# Antibody Fv substitutions against an SLT domain protein

The binder covers a largely helical surface of a transglycosylase SLT domain-containing protein from Actinomycetes. Aliphatic side chains and an adjoining loop form one side, while the other combines an alanine-rich stretch with several acidic residues. All structures here are modeled, so every effect on binding is a prediction rather than a measurement.

Target: MSVSHQSLTGRVVESVAPTDPREIAMTLLPSYGWDSTQFSCLDQLYISESNWNPFATNASSGAYGIPQALPGKKMAAAGADWQTNPATQIEWGLDYIVSSYGTPCSAWSFKQGNDWY

Starting Fv: VH: DVQLQESGPSLVKPSQTLSLTCSVTGDSFSDQGWSWIRKFPGNRLEYMGFVFSSGNTAYNPSLKSRISITRDTSKNQYYLDLNSVTTEDTATYYCANRFLTYWGQGTLVTVSA VL: DIVLTQSPATLSVTPGNSVSLSCRASQSVGFLLHWYQQKSHESPRLLIKYTSSLESGIPSRFSGSGSGTDFTLSINSVETEDFGMYFCQQGRSRIGTFGGGTKLEIK

Predicted starting complex, target first:
């Protein structure tokens, strides 16, 4: 093999998972049947909650992460790395939206009317 | 903290409906989706479908005409009904959360005359 | 329908040696590829999610790599507790499918 990179697959430490939270969400949305309209609503919701910061913490309530889960440990259902991994947080948050509101646009509409979701 | 336990018959006759219950204990039932997965003889896994506490469902297309997953949030239980079973439905049935991070112990269901 | 093909079907290894298990998808799944371990008489256990993110409590000798359609689970210096079945699962579809599995057994 003149292509030495392929013979060195045993040391593959390269993460191929994106780190940009919006890109992660856009990759996940088709599995929920959601299009760019729903992404626009999700974007507004997560800007308002955390500005897409996976480490965002509400000092008063303790709500945590991109979706501002309360308590943050609920996101452990989606994975043990919930405190640091935006993909884990977003997948939990999308399932929460389905369970509680049906769609991101319904969740955003509720948030706009109630200042929580 | 979440624990899941399957219950139901271990033997079902062909053409009948296989009905199983998953009981959930621990933190929260209302914030998650809940799944059924089965493992055939020969170690093949099939994700059958899931239900949210809201009642929203998704099913494996191969089972869509035969499967129903429902829930009772007041009991923290969800259910599998698989209609018109054949011997090819013999498998170990697992309940799990939507993310497949919590699994029940599994229950073997045999379909035979 | 996204089909995941795992190879080899069976892999025999002497403890201490390293192995790689392959999972190939019939169409791109992006980074949404997860790995599970199932030992005899146990339920599946999540090892790696999103291609390369090691689940907490899983030994660092496990690692994942790949993208799109070609994915690899690597186990450096296999230990006796590692023998069992390994399954990949894709998260691109609403109902994610599993690969056929690789049995890792003692040589």
């Amino acid at each position: 093999m003149s292509v030495s990179h392929q013979s060195l697959t045993g040391r593959v430490v390269e993460s191929v998972a994106p780190t940009d939270p919006r890109e992660i969400a856009m990759t996940l949305l088709p599995s929920y049947g959601w299009d760019s309209t729903q992404f626009s609503c999700l974007d507004q919701l997560y800007i308002s909650e955390s500005n897409w910061n996976p480490f965002a913490t509400n000092a008063s309530s303790g709500a945590y992460g991109i979706p501002q889960a309360l308590p943050g440990k609920k996101m452990a259902a989606a994975g043990a790395d919930w405190q640091t991994n935006p993909a884990t947080q977003i997948e939990w948050g999308l399932d929460y939206i389905v369970s509680s509101y049906g769609t991101p646009c319904s969740a955003w509409s509720f948030k706009q009317g109630n200042d929580w979701y | 903290d979440v624990q899941l336990q399957e219950s139901g018959p271990s033997l079902v006759k062909p053409s009948q409906t296989l009905s199983l219950t998953c009981s959930v204990t621990g933190d929260s039932f209302s914030d998650q989706g809940w799944s059924w997965i089965r493992k055939f003889p020969g170690n093949r896994l099939e994700y059958m479908g899931f239900v949210f506490s809201s009642g929203n469902t998704a099913y494996n297309p191969s089972l869509k005409s035969r499967i129903s997953i429902t829930r009772d949030t007041s009991k923290n239980q969800y259910y599998l009904d698989l209609n018109s079973v054949t011997t090819e439905d013999t498998a170990t049935y697992y309940c799990a959360n939507r993310f497949l991070t919590y699994w029940g112990q599994g229950t073997l269901v045999t379909v035979s005359a | 329908d996204i089909v995941l093909t795992q190879s080899p079907a069976t892999l025999s290894v002497t403890p201490g040696n390293s192995v790689s298990l392959s999972c190939r998808a019939s169409q791109s799944v992006g980074f949404l590829l997860h790995w599970y371990q199932q030992k005899s008489h146990e339920s599946p256990r999540l090892l790696i999610k999103y291609t390369s993110s090691l689940e907490s409590g899983i030994p660092s000798r496990f690692s994942g790599s790949g993208s799109g359609t070609d994915f690899t689970l690597s186990i450096n210096s296999v230990e006796t507790e590692d023998f069992g079945m390994y399954f990949c699962q894709q998260g691109r579809s609403r109902i994610g499918t599993f690969g056929g599995g690789t049995k890792l057994e003692i040589k």

Numbering is sequential along each chain. Binder residues are labeled VH or VL, and unlabeled residues belong to the target. Each mutant is built on and compared with the incumbent, the best design so far.

## VH S54Y

VH S54Y seems to do nothing for predicted binding. In CDR-H2, serine rests against Ser99. Tyrosine also reaches Ser100, but covering another small polar residue apparently adds little.

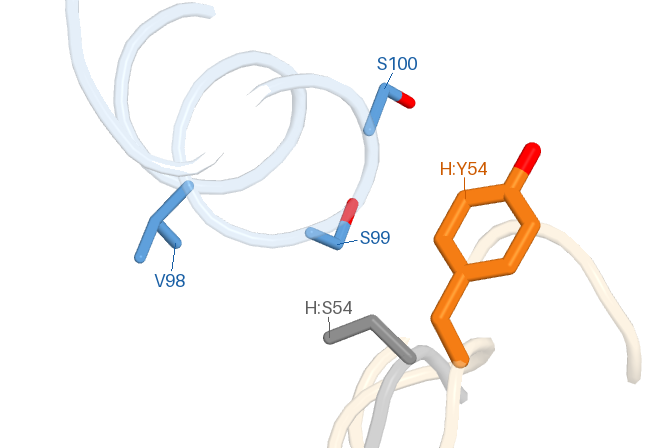
VH S54Y near Val98, Ser99 and Ser100, with the old side chain gray, the new one orange and target residues blue. Here and below, any dashes link polar atoms that lie close in one sampled model; the discussion ignores those that don't recur across predictions.

## VH S53Y

Between the incumbent and VH S53Y, neither is predicted to bind better. This CDR-H2 serine only grazes Ser99, and tyrosine finds no lasting contact.

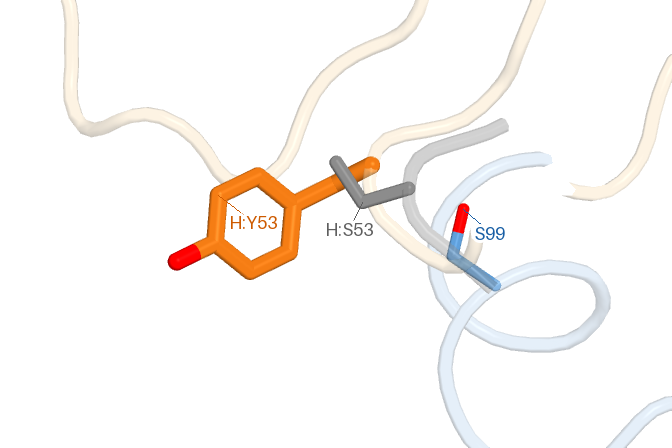
VH S53Y beside Ser99.

## VH S53T

With VH S53T, predicted affinity holds. Threonine also loses the faint contact with Ser99, suggesting that this position contributes little to the starting design.

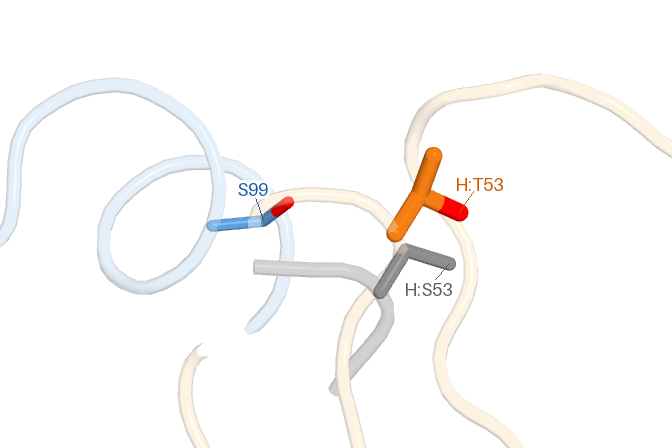
VH S53T beside Ser99.

## VL K49Q

VL K49Q presumably makes the binder far inferior to the incumbent in predicted binding. This framework lysine forms a salt bridge with Asp81 and a hydrogen bond to Thr88. The mutant has no reliable pose, but glutamine cannot supply the positive charge, which probably matters here.

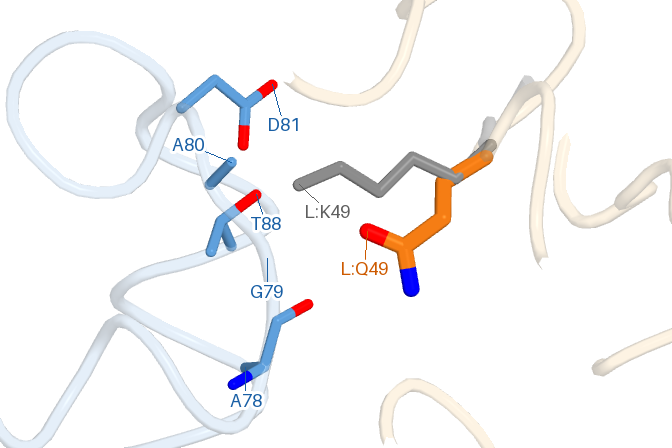
VL K49Q laid onto the earlier pose, near Ala78, Asp81 and Thr88.

## VH R98N

VH R98N seems to hurt predicted binding badly. The CDR-H3 arginine pairs with Asp95, whereas asparagine is shorter and neutral. The mutant cannot be placed with confidence, so the lost salt bridge is only a likely explanation.

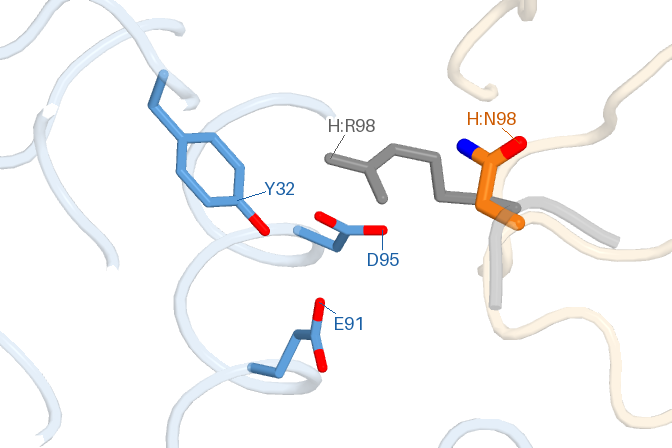
VH R98N laid onto the earlier pose, near Tyr32, Glu91 and Asp95.

## VL F31M

Of the incumbent and VL F31M, the better predicted binder is the incumbent. The CDR-L1 phenylalanine spreads over Ala17, Pro18, Ile24 and Thr27, while methionine keeps only Pro18 and Ile24. VL Tyr50 also loses its hydrogen bond to the Ala87 backbone. A broad ring appears to fit this mostly nonpolar patch better than a flexible chain.

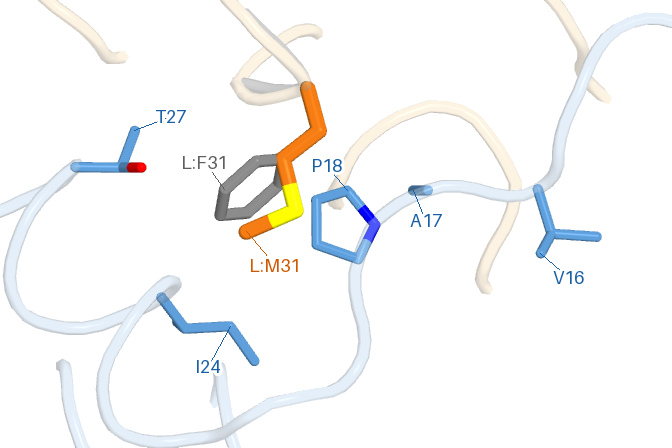
VL F31M against Ala17, Pro18, Ile24 and Thr27.

## VH F99P

As a result of VH F99P, predicted affinity falls sharply. The CDR-H3 phenylalanine lies against Ala77, Ala78, Glu91, Trp92 and Asp95. Proline probably leaves that space unfilled and may distort the loop, though the mutant's pose is too uncertain to tell.

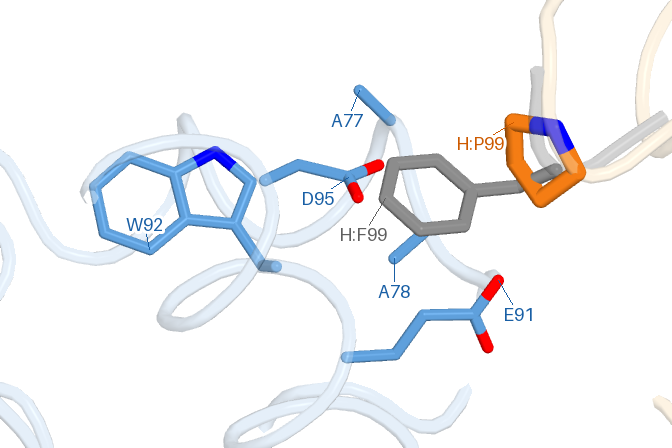
VH F99P near Ala77, Ala78, Glu91, Trp92 and Asp95.

## VL G30Y

VL G30Y presumably makes the binder superior to the incumbent in predicted binding. Glycine has no stable contact from this CDR-L1 position, whereas tyrosine lies against Thr27. The added burial plausibly outweighs the loss of packing between VH Tyr102 and Ala77. This mutant becomes the incumbent.

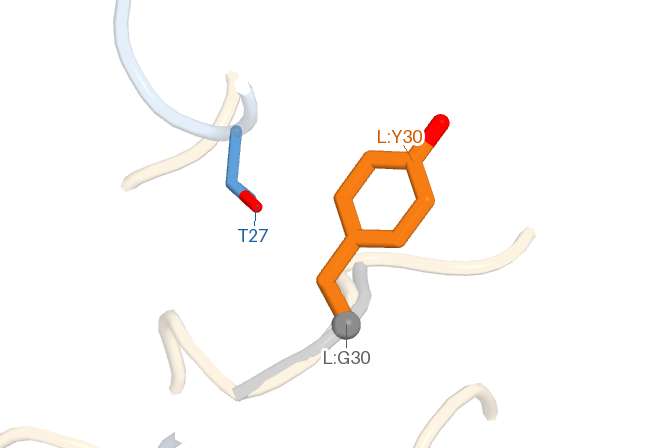
VL G30Y beside Thr27.

## VL R92L

VL R92L seems to leave predicted binding unchanged. The CDR-L3 arginine brushes Ser31, and leucine brushes Thr27 as well. Elsewhere, VH Phe29 gains packing against Lys74 and VH Asp31 against Tyr96, without evident benefit. The incumbent stays.

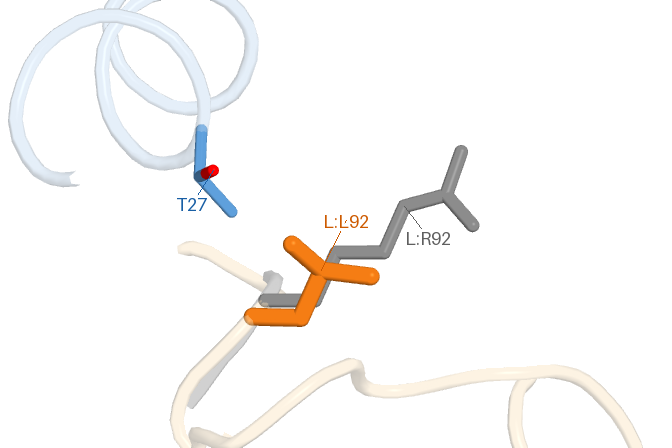
VL R92L beside Thr27.

## VH F99Y/Y102I and VL K49M/S52R

Of this mutant and the incumbent, the incumbent is by far the better predicted binder. VH Tyr99 gains a hydrogen bond to Asp95 but leaves Trp92, and VH Ile102 loses light contact with Ala76 and Ala77. VL Arg52 reaches Glu14. VL Met49 gives up the Asp81 salt bridge and the hydrogen bonds to Thr88 and the Ala78 backbone. Given VL K49Q, the missing lysine is a likely contributor, though it is not isolated here.

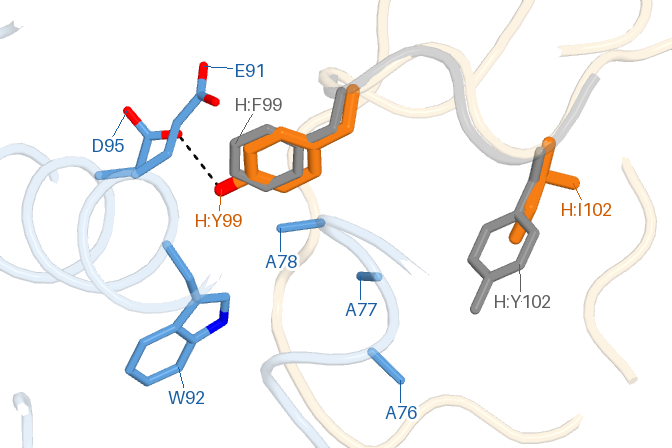
VH F99Y/Y102I near Ala77, Glu91, Trp92 and Asp95.

## VH D31N/F52Y and VL R92Y/R94K

With these substitutions, predicted affinity holds. VH Asn31 trades a by now marginal Lys74 contact for packing against Tyr96 and a hydrogen bond to Ser100. VH Tyr52 keeps Val98 but leaves Asp95, and VH Ser53 loses a hydrogen bond to Ser99. Both VL positions only skim the surface around Ser31. Gains and losses may cancel, and none of the substitutions is kept.

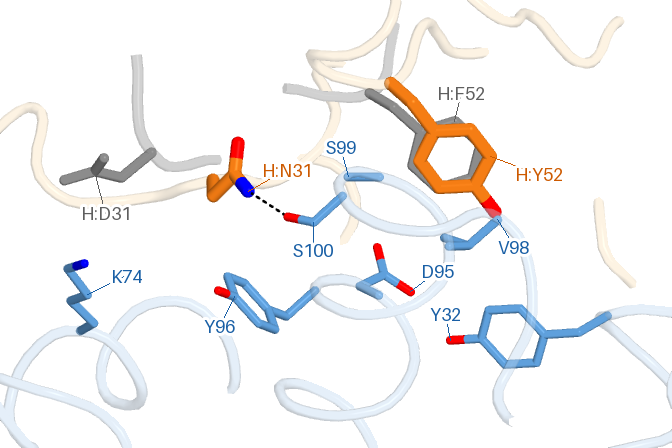
VH D31N/F52Y near Lys74, Asp95, Tyr96, Val98 and Ser100.

## VL S93T

VL S93T presumably leaves predicted binding on par with the incumbent. Serine and threonine both just reach Ser31 from CDR-L3, so the extra methyl group seems to have little to bury.

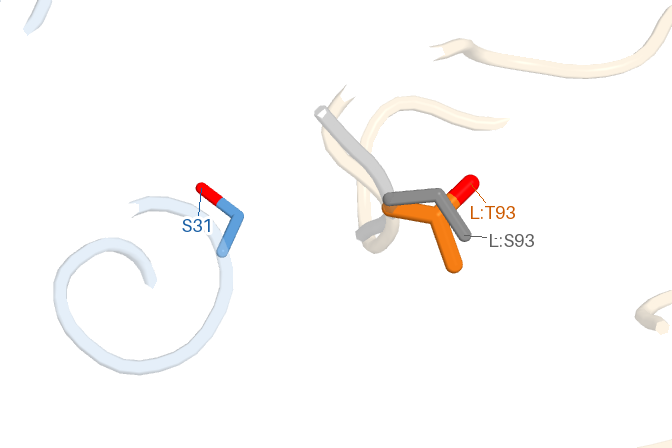
VL S93T beside Ser31.

## VH F52Y/S54N/T101N and VL R92L

This combination seems to help predicted binding. VH Tyr52 extends its packing from Asp95 and Val98 to Ser99, and VH Asn54 adds a hydrogen bond to the Ser99 backbone. VH Asn101 preserves threonine's bond to the Ala77 backbone, while the VL Leu92 backbone bonds to Ser31. Elsewhere, VL Tyr50 gains Asn85, VH Phe99 leaves Ala77 and Trp92, and VL Glu55 loses its bond to the Ala80 backbone.

A closer fit around Ser99 may explain the gain, but no substitution can be credited individually, and VL R92L alone is neutral. This mutant becomes the incumbent.

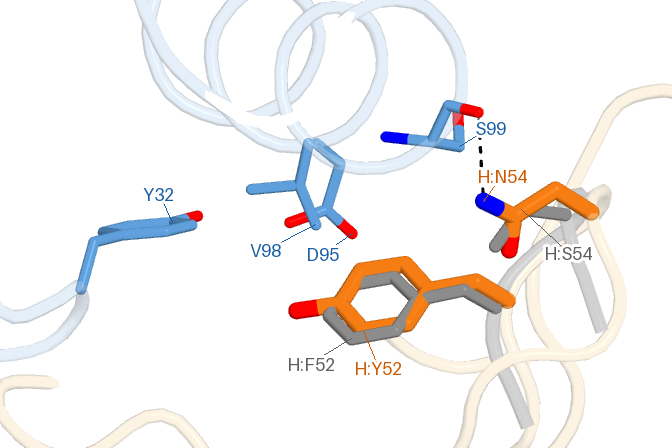
VH F52Y/S54N near Asp95, Val98 and Ser99.

## VL Y50I

Between the incumbent and VL Y50I, the incumbent is predicted to bind far better. The CDR-L2 tyrosine lies against Asn85, Ala87 and Glu91, hydrogen bonding to Glu91 and the Ala87 backbone. Isoleucine makes neither bond and touches Leu28 and Glu91. The pose shifts, parting VL Tyr30 from Thr27, VL Phe31 from Ile24 and VH Tyr52 from Asp95. The ring and hydroxyl probably help orient the whole Fv.

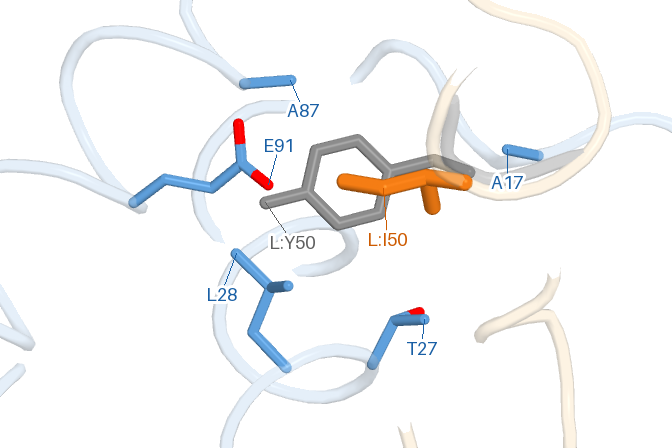
VL Y50I with the old binder laid onto the new pose, near Leu28, Ala87 and Glu91.

## VH F99K and VL Y30T/L32V/S52R

As a result of these substitutions, predicted affinity drops steeply. VH Lys99 forms a salt bridge with Asp95 but lacks the ring, and VL Thr30 retains only a trace of the Thr27 contact. VL Val32 still meets Leu28, and VL Arg52 settles against Val16. VL Glu55 also comes close to the like-charged Asp81. Lost aromatic packing may outweigh the new ion pair, although the effects cannot be separated.

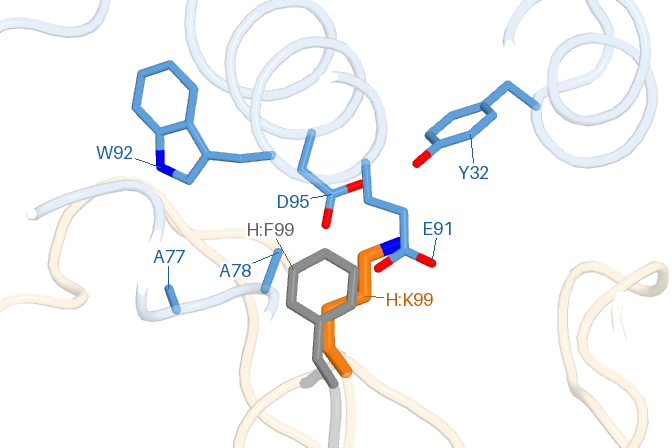
VH F99K near Ala78, Glu91 and Asp95.

## VH Q32P/S53N/N101K and VL E55A

This set presumably makes the binder inferior to the incumbent in predicted binding. At VH 32, packing moves from Ala77 to Asp95. VH Asn53 loses serine's hydrogen bond to Ser99, VH Lys101 bonds to the backbone of Ala76 instead of Ala77, and VL Ala55 loses a slight Ala80 contact. Though unchanged, VL Lys49 lets go of Asp81 and Thr88. That may contribute to the decline, but which substitution causes it is unclear.

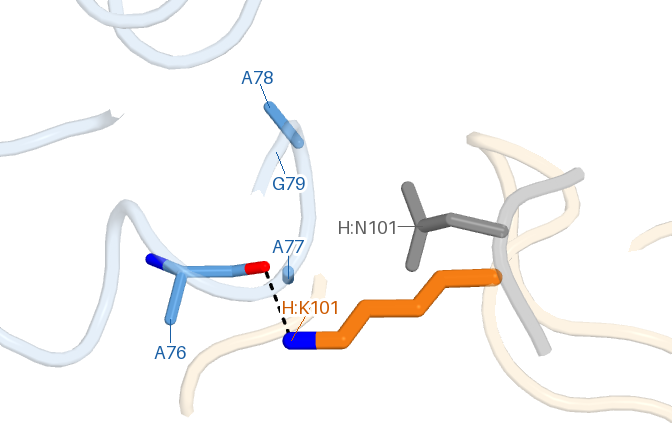
VH N101K near Ala76, Ala77, Ala78 and Gly79.

## What the target wants from a binder

The best design carries VH F52Y/S54N/T101N and VL G30Y/R92L. It has a confidently modeled interface and is predicted to bind better than the starting Fv.

Final Fv: VH: DVQLQESGPSLVKPSQTLSLTCSVTGDSFSDQGWSWIRKFPGNRLEYMGFVYSNGNTAYNPSLKSRISITRDTSKNQYYLDLNSVTTEDTATYYCANRFLNYWGQGTLVTVSA VL: DIVLTQSPATLSVTPGNSVSLSCRASQSVYFLLHWYQQKSHESPRLLIKYTSSLESGIPSRFSGSGSGTDFTLSINSVETEDFGMYFCQQGLSRIGTFGGGTKLEIK

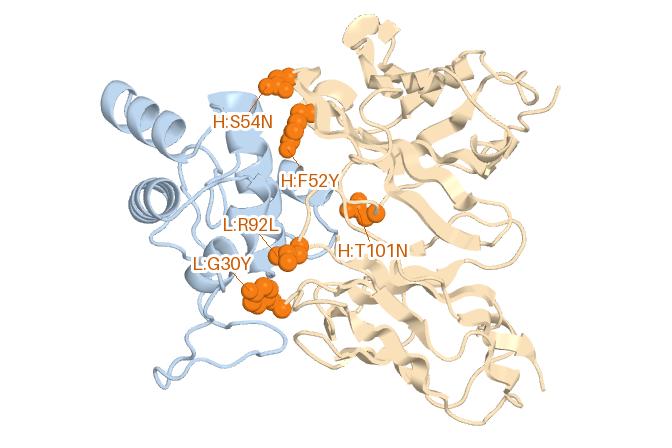
The final complex, with the target pale blue, the binder pale orange and side chains that differ from the start as orange spheres.

The predictions favor positive side chains facing the target's aspartates, with VL Lys49 at Asp81 and VH Arg98 at Asp95. They also favor aromatic rings: VL Tyr30 on Thr27, VL Phe31 across Pro18 and Ile24, VH Phe99 between Ala78, Glu91 and Asp95, and VL Tyr50, whose hydroxyl suits the polar groups of Ala87 and Glu91.

VH Tyr52 and VH Asn54 around Ser99, and VH Asn101 at the Ala77 backbone, are supported only as a group with VL Leu92. Single substitutions at VH 53, VH 54, VL 92 and VL 93 make little predicted difference. The predictions argue against neutralizing either charged anchor or replacing the interface rings with nonaromatic side chains.